A tryptophan, set in a helix beside an aspartate, is the landmark of this largely acidic site. The target is an Activator of Hsp90 ATPase homologue 1/2-like C-terminal domain-containing protein from Parvularculaceae, and the binder is a 116-residue nanobody.

Target sequence: MQAFTWKLLLATPIDQVYDALATDRGRAKFWAERTEENNGVVRFYFPNGERCDAEIVAADRPLRFCIRYFDALTDFLLADVDGKTELTLKVNEAPAEDWLAAYAGWVSVLMNMKAVLDHGADLRNHDPGRSWDLGFVDN

Starting nanobody: EVKLVESGGGLVQPGGSLRLSCAASGSSFTFAAMGWYRQTPGKQRDLVADITALGRTNYGDSVKGRFTISRDNTKNTVYLQMNSLKPEDTAVYYCYGARRFSSKYWGQGTQVTVSS

Co-folded model of the target and the binder:
Amino acid sequence: MQAFTWKLLLATPIDQVYDALATDRGRAKFWAERTEENNGVVRFYFPNGERCDAEIVAADRPLRFCIRYFDALTDFLLADVDGKTELTLKVNEAPAEDWLAAYAGWVSVLMNMKAVLDHGADLRNHDPGRSWDLGFVDN
Amino acid sequence: EVKLVESGGGLVQPGGSLRLSCAASGSSFTFAAMGWYRQTPGKQRDLVADITALGRTNYGDSVKGRFTISRDNTKNTVYLQMNSLKPEDTAVYYCYGARRFSSKYWGQGTQVTVSS
């Protein structure tokens, strides 16, 4: 399984970026329609009915949030840079069948994260019939 | 490792019925869509039916009214009830599970033969 890395610079302070990743309320704003965290597992609910149960591997607030997301080891590393946040996403062990989708899909999720956190704009269309499985980059 | 395993294929007389099942194992997620394609020798795979996780169905024209697709998300399993079978339904039936952005997982196929 081939690893990949993305980076994102956010004007949002590190504690707020961490909480956007690590709380049900935060994740619902950019990542999924909702999530439910129980006993170290986050259940993601997507518009098209897709679900994922992602085990939390590490939750070292505010520096690291790592989950096993769609079977891929998905590692968010945060650094404070003069009141801004540098986010590094490292993805390992993505299944070969999903690698291209994960690689491209994370760009969409990360850009929506920046739009929401830095600019208050949700880029998602929220339409169950217009989701990633049909090639829509904005859901 | 995610695996899709078909069952329920076989030989049946015209007018008969078969029920295909396909179970996904080794997955911590449900597929956005699951369904069936079929293939006869020398031809491309044709859509038979699919069903989204929210229950919306889509059928190939030649099977509408005769086939019914359903799924059980808790078992990550899709079913195809095939009624009023015809010789032209003879094919290898492939289960698939779709994820985001055109990602598809395929089963190994199960033979359905409709013959006297």
């Amino acid at each position: 399984m081939q690893a990949f890395t993305w980076k994102l610079l956010l004007a949002t302070p590190i504690d707020q970026v961490y909480d956007a990743l690590a709380t049900d309320r935060g994740r619902a704003k950019f990542w999924a329609e909702r999530t439910e965290e129980n006993n170290g597992v986050v259940r993601f609910y997507f518009p098209n009915g897709e679900r994922c149960d992602a085990e939390i591997v590490a939750a070292d607030r505010p520096l690291r949030f790592c989950i096993r997301y769609f079977d891929a080891l998905t590692d968010f590393l945060l650094a404070d840079v003069d009141g801004k946040t540098e986010l590094t996403l490292k993805v390992n062990e993505a299944p070969a069948e999903d690698w291209l989708a994960a690689y491209a899909g994370w760009v969409s999720v990360l850009m929506n994260m920046k739009a929401v956190l830095d600019h208050g704009a949700d880029l998602r269309n929220h339409d169950p019939g217009r989701s990633w499985d049909l090639g829509f980059v904005d859901n | 490792e995610v695996k899709l395993v078909e069952s329920g294929g076989g030989l049946v007389q015209p007018g008969g019925s078969l029920r295909l099942s396909c179970a996904a194992s080794g997955s911590s997620f449900t597929f956005a869509a699951m369904g069936w394609y079929r293939q006869t020798p020398g031809k491309q795979r044709d859509l038979v039916a699919d069903i989204t996780a929210l229950g919306r169905t889509n059928y190939g024209d030649s099977v509408k009214g005769r086939f019914t697709i359903s799924r059980d998300n808790t078992k990550n399993t899709v079913y195809l009830q095939m009624n009023s079978l015809k010789p032209e339904d003879t094919a290898v039936y492939y289960c698939y599970g779709a994820r985001r952005f055109s990602s598809k997982y395929w089963g190994q196929g199960t033979q359905v033969t409709v013959s006297s």

Every structure and outcome here comes from prediction, not measurement. Numbering is sequential along each chain, without an antibody scheme. All mutations are in the binder, and each variant is compared with the template, the best design so far.

## R100->M

In CDR3, the binder's R100 rests against target W132. Does R100->M make the nanobody less effective at binding?

Yes, it is predicted to be less effective. The variant has no reliable pose, so contacts cannot explain the loss.

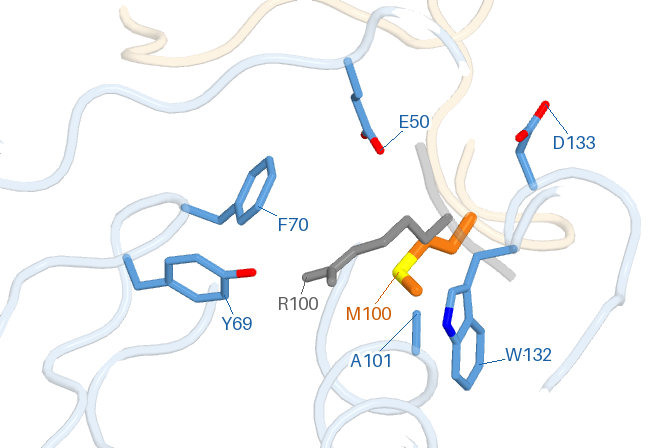
R100->M, with the old side chain gray, the new one orange, and target residues including A101, W132 and D133 blue. Only one of the repeated predictions is pictured each time, with dashes for its possible hydrogen bonds; the discussion ignores those that don't recur across predictions.

## R100->H

What happens to affinity when R100->H puts a ring in place of that same arginine beside target W132?

Predicted affinity rises sharply, and this variant becomes the template. The histidine touches target A101, W132 and D133 and hydrogen-bonds to the W132 backbone, while binder F101 shifts its backbone hydrogen bond from W132 to D133. A compact, polar ring may fit here better than a long, flexible chain.

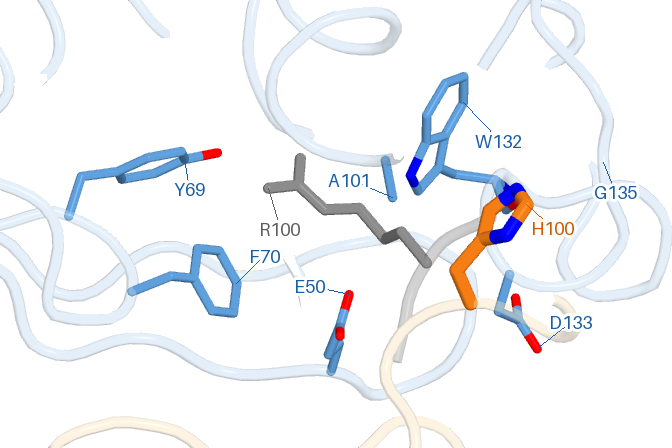
R100->H beside target A101, W132 and D133.

## A32->S and H100->Y

Binder A32, in CDR1, touches target E50 and D133, and binder H100 meets target A101, W132 and D133. Is A32->S with H100->Y a gain, a loss or neutral?

A large predicted loss, with no dependable pose. Tyrosine may be too big for the histidine's place, but either mutation could be responsible.

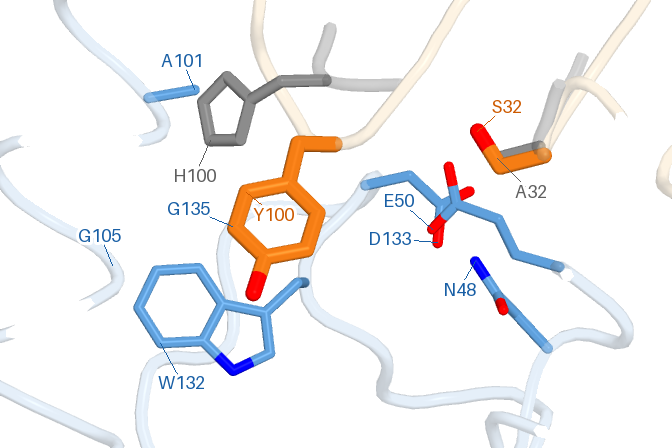
H100->Y and A32->S near target E50, A101, W132 and D133.

## S28->T and F101->P

Binder S28, in CDR1, hydrogen-bonds to target D53 and D71. Binder F101 bonds to the target's D133 backbone and lies against L134 and G135. Are S28->T and F101->P expected to increase affinity?

Yes, an increase is expected, and both join the template. Threonine keeps the backbone pairing with D53 but lets go of D71. Proline, lacking a backbone NH, loses the D133 bond yet stays against L134 and G135. Binder H100 loses its hydrogen bond, while binder S103 gains one to target D98. Stiffer loops may explain the gain, though neither mutation can be credited alone.

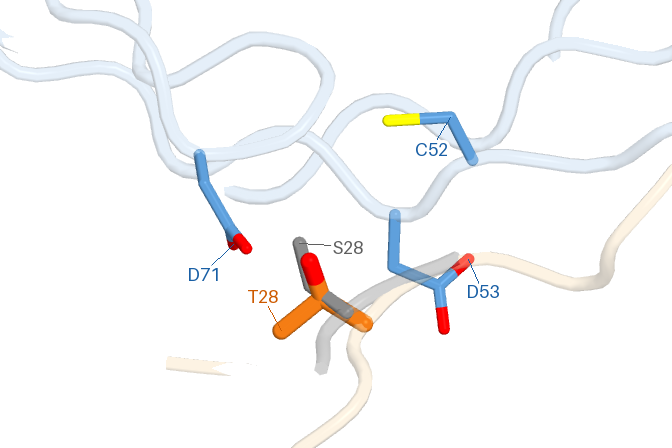
S28->T with target C52, D53 and D71.

## H100->K and S103->F

Binder H100 touches target A101 and W132, while S103, also in CDR3, hydrogen-bonds to the target's D98 and E97 backbone. Do H100->K and S103->F make the binder less effective?

Yes, far less effective in the prediction. Lysine keeps the histidine's neighbours, but phenylalanine trades both hydrogen bonds for contact with target L100, and binder P101 leaves target L134 and G135. Those losses plausibly contribute.

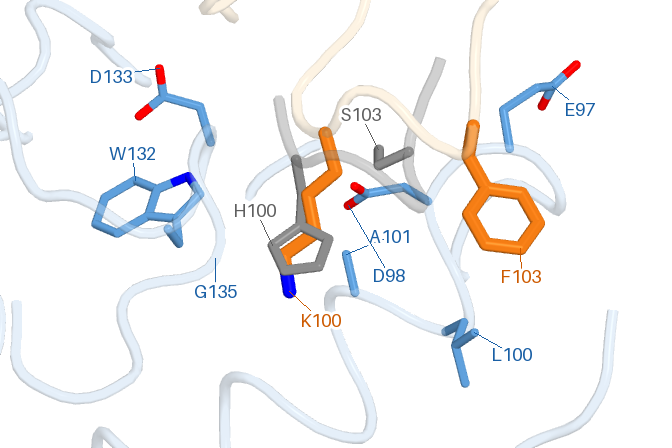
H100->K and S103->F among target E97, D98, L100 and W132.

## F29->L and R56->Y

Binder F29, in CDR1, sits against target C52 and F70, whereas R56 in CDR2 makes no lasting contact. What happens to affinity with F29->L and R56->Y?

Computed affinity falls steeply. Leucine reaches only F70, the tyrosine makes no lasting contact either, and CDR1 loses hydrogen bonds to the backbones of target R51 and D53. The phenyl ring may brace the loop, although its effect is not isolated.

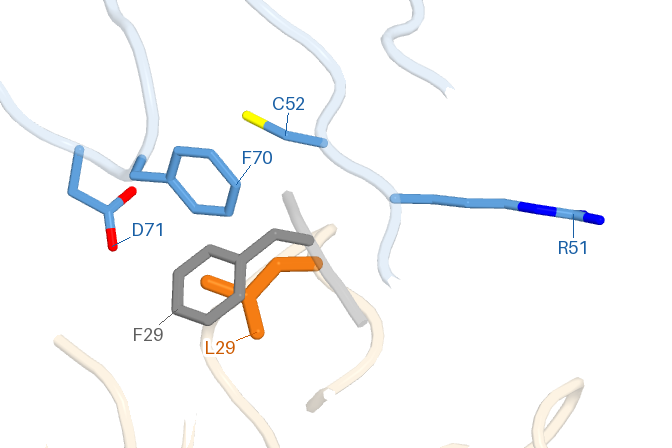
F29->L beside target R51, C52 and F70.

## R99->I

R99 in CDR3 forms salt bridges with target E50 and D98 and leans on F70. Does R99->I count as a gain, a loss or neutral?

A large loss is predicted. Isoleucine still touches F70 but cannot pair with either acid, which probably accounts for the drop.

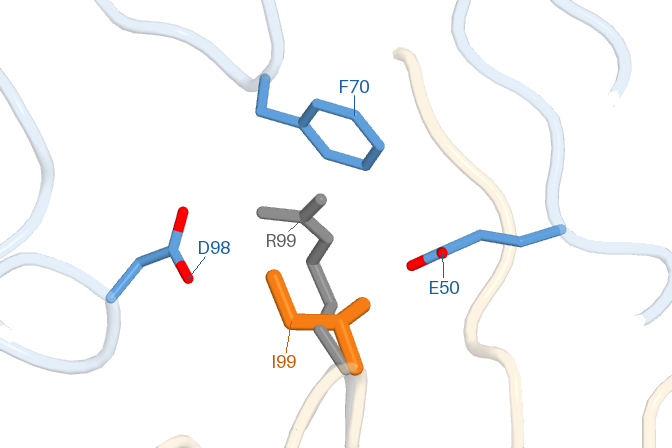
R99->I with target E50, F70 and D98.

## F29->P and P101->Y

Binder F29 contacts target C52 and F70, and binder P101 contacts target L134 and G135. Should F29->P with P101->Y raise affinity?

No, a large decrease is expected. Both positions keep their partners, and tyrosine restores the backbone bond to target D133, but binder T28 loses its pairing with target D53. Proline may distort CDR1, though the tyrosine could also contribute.

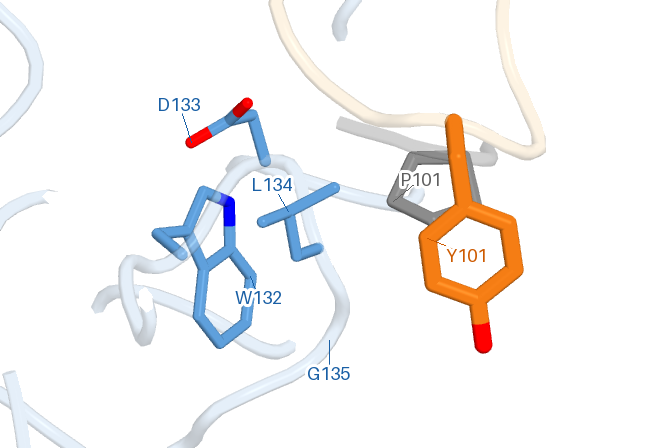
P101->Y beside target D133, L134 and G135.

## R99->F

Does R99->F, replacing the arginine that bridges target E50 and D98 beside F70, leave the binder less effective?

Yes, predicted binding is much weaker. No trustworthy pose emerges, but an uncharged ring presumably cannot stand in for the salt bridges.

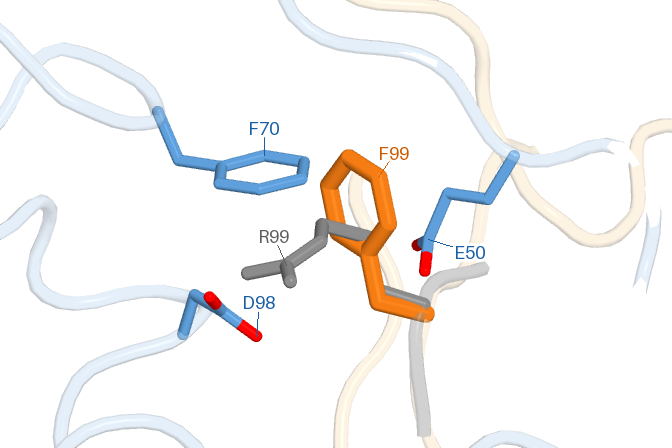
R99->F near target E50, F70 and D98.

## L54->R

L54 in CDR2 lies against the target's loop residue N48 and neighbouring G49. How does affinity respond to L54->R?

Modelled affinity falls. Arginine keeps N48 and reaches target P128 but gives up G49. A close fit here may matter more than extra positive charge.

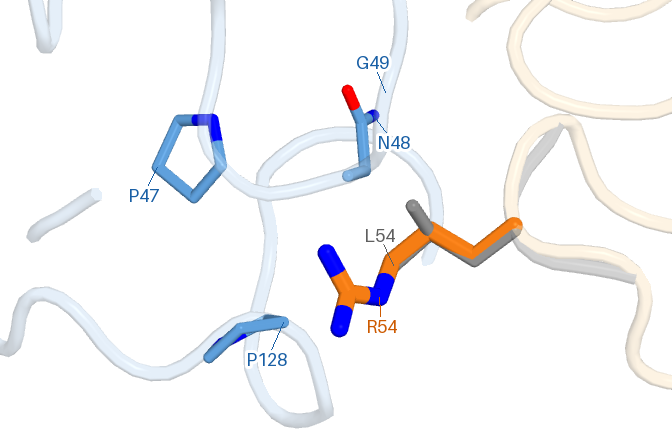
L54->R with target N48, G49 and P128.

## S103->N

Binder S103 hydrogen-bonds to the target's D98 and E97 backbone. Is S103->N a gain, a loss or neutral for binding?

A predicted loss. Asparagine retains the E97 bond and touches that residue, but loses D98. Serine's short hydroxyl seems better placed to serve both.

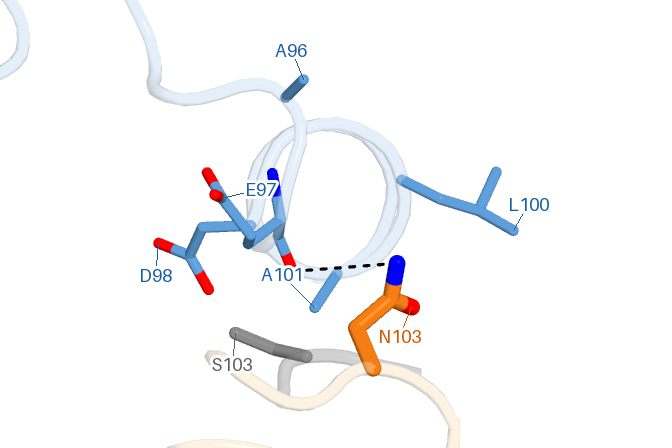
S103->N beside target E97 and D98.

## S103->I

Is S103->I, which removes the hydroxyl facing target E97 and D98, expected to improve affinity?

No, a large decrease is expected. Isoleucine touches target E97 and L100 but makes neither hydrogen bond. Its larger penalty than asparagine's suggests that both bonds count.

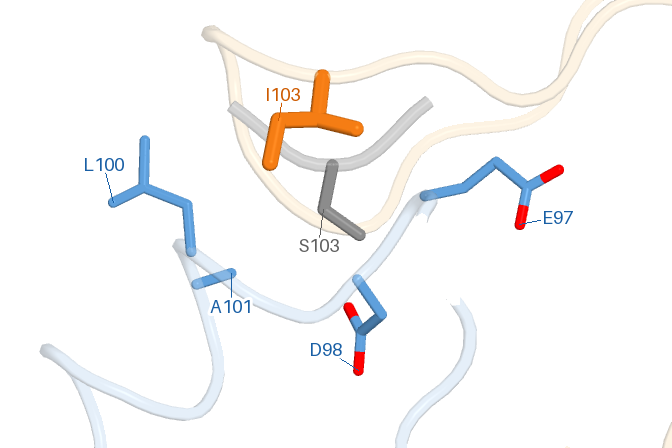
S103->I near target E97, D98 and L100.

## T28->S and A32->S

Binder T28 rests on target D53 and pairs with its backbone, while binder A32 touches target D133. Do T28->S and A32->S make binding less effective?

Yes, according to the prediction. S28 keeps the pairing and regains the bond to target D71 but no longer rests on D53, and S32 adds contact with target E50. The contacts offer no clear explanation, and the two effects cannot be separated.

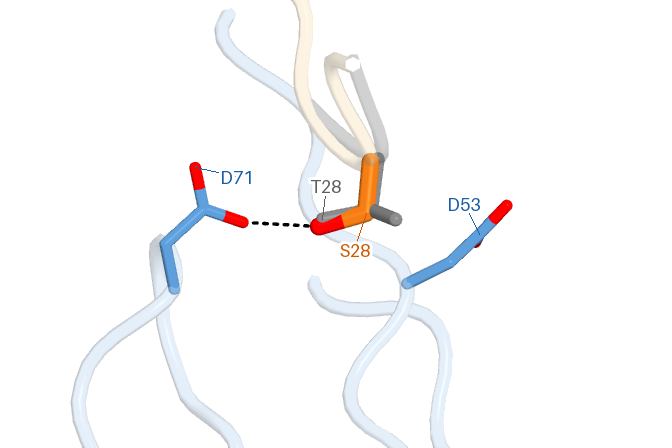
T28->S with target D53 and D71.

## L54->V

What happens to affinity when L54->V shortens the side chain covering target N48 and G49?

It is predicted to fall. Valine touches only N48. Arginine also loses G49, so leucine's ability to cover both residues may be its advantage.

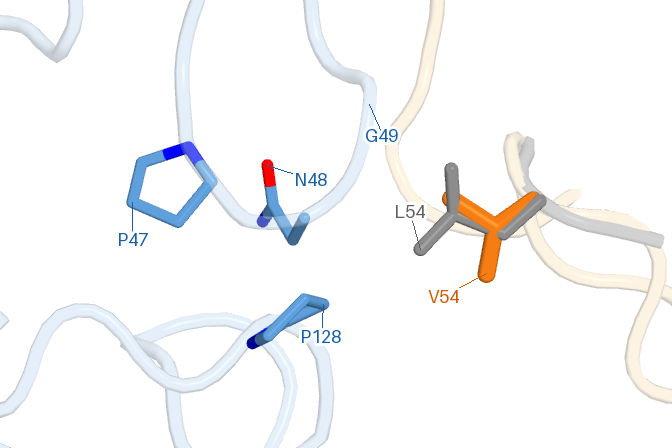
L54->V beside target N48 and G49.

## A32->G

Binder A32 sits against target D133. Is removing its methyl group with A32->G a gain, a loss or neutral?

A computed loss. Glycine leaves D133 and hydrogen-bonds through its backbone to target E50. Meanwhile binder R99 loses its salt bridge to E50, and binder S103 its bond to target D98. The methyl may help keep this polar network aligned.

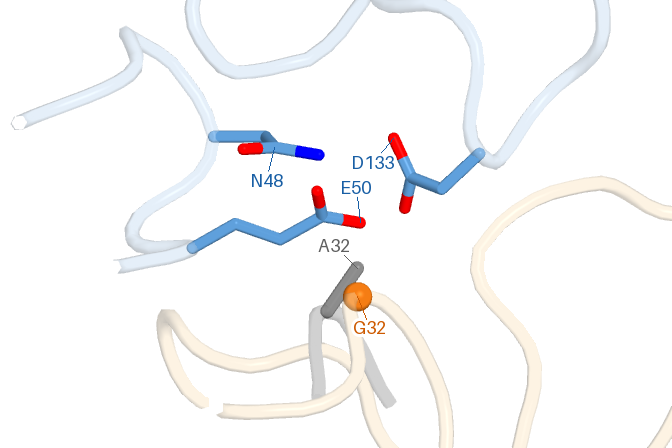
A32->G among target N48, E50 and D133.

## F29->Y and P101->I

Binder F29 meets target C52 and F70, and binder P101 meets target L134 and G135. Are F29->Y and P101->I likely to increase affinity?

No, a decrease is expected. Tyrosine keeps both partners, while isoleucine bonds to the target's D133 backbone but loses G135. Binder S103 also parts from target D98. A shift in CDR3 could be the cost, but neither mutation is tested alone.

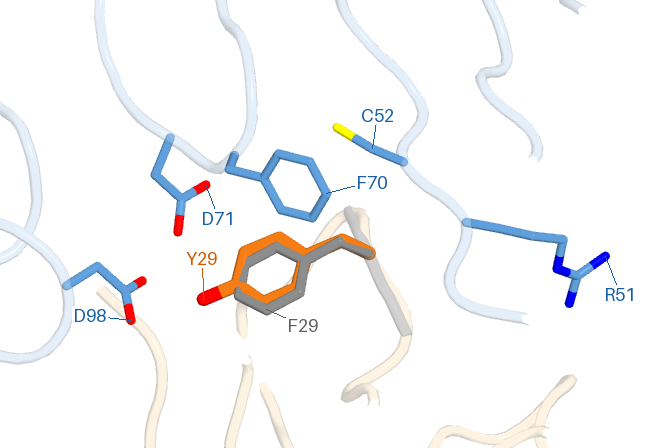
F29->Y beside target C52 and F70.

## R99->Y and S102->K

Binder R99 bridges target E50 and D98, while S102 in CDR3 only grazes target E97 and L100. Do R99->Y and S102->K render the binder less effective?

Yes, it is predicted to be far less effective, and its placement is uncertain. Losing the arginine is the likely cause, given the single mutations at that position. The lysine's own effect is unknown.

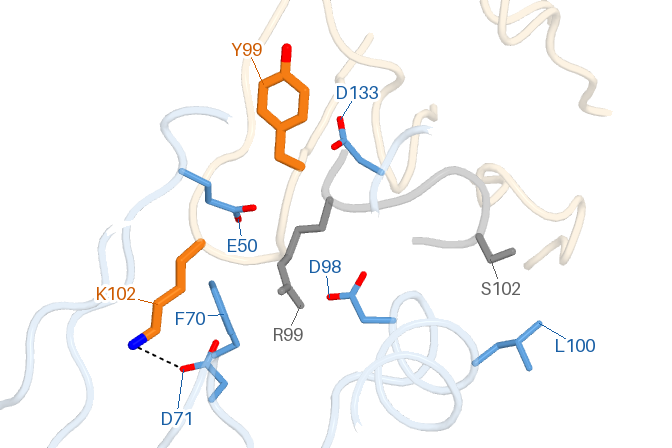
R99->Y and S102->K near target E50, F70, D98 and L100.

## Which design ranks best?

The best design carries S28->T, R100->H and F101->P. It is predicted to bind far better than the starting nanobody, with moderate confidence in the modelled interface.

Final sequence: EVKLVESGGGLVQPGGSLRLSCAASGSTFTFAAMGWYRQTPGKQRDLVADITALGRTNYGDSVKGRFTISRDNTKNTVYLQMNSLKPEDTAVYYCYGARHPSSKYWGQGTQVTVSS

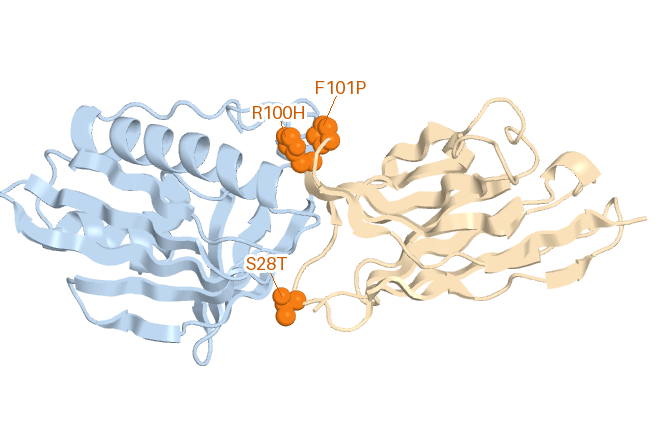
The final complex, with the target pale blue, the binder pale orange, and side chains that differ from the start as orange spheres.

## What does this target want from a binder?

In CDR3, the predictions favor arginine at 99 to bridge target E50 and D98, histidine at 100 against target A101 and W132, and serine at 103 to hydrogen-bond with target E97 and D98.

In CDR1, they favor backbone pairing of binder T28 and T30 with the target strand at D53 and R51, along with a small alanine at 32 beside target D133. Phenylalanine at 29, against target C52 and F70, also looks preferable, though it is only ever replaced alongside another mutation. Likewise, threonine at 28 and proline at 101 are supported only as a pair. In CDR2, leucine at 54 is favored for covering target N48 and G49.

The predictions argue against hydrophobic replacements at binder positions 99 and 103, long flexible chains at 100, glycine at 32, and changes that loosen the CDR1 backbone pairing. Although the site is acidic, positive charge is not favored everywhere: it appears to pay where it meets the target's acids directly.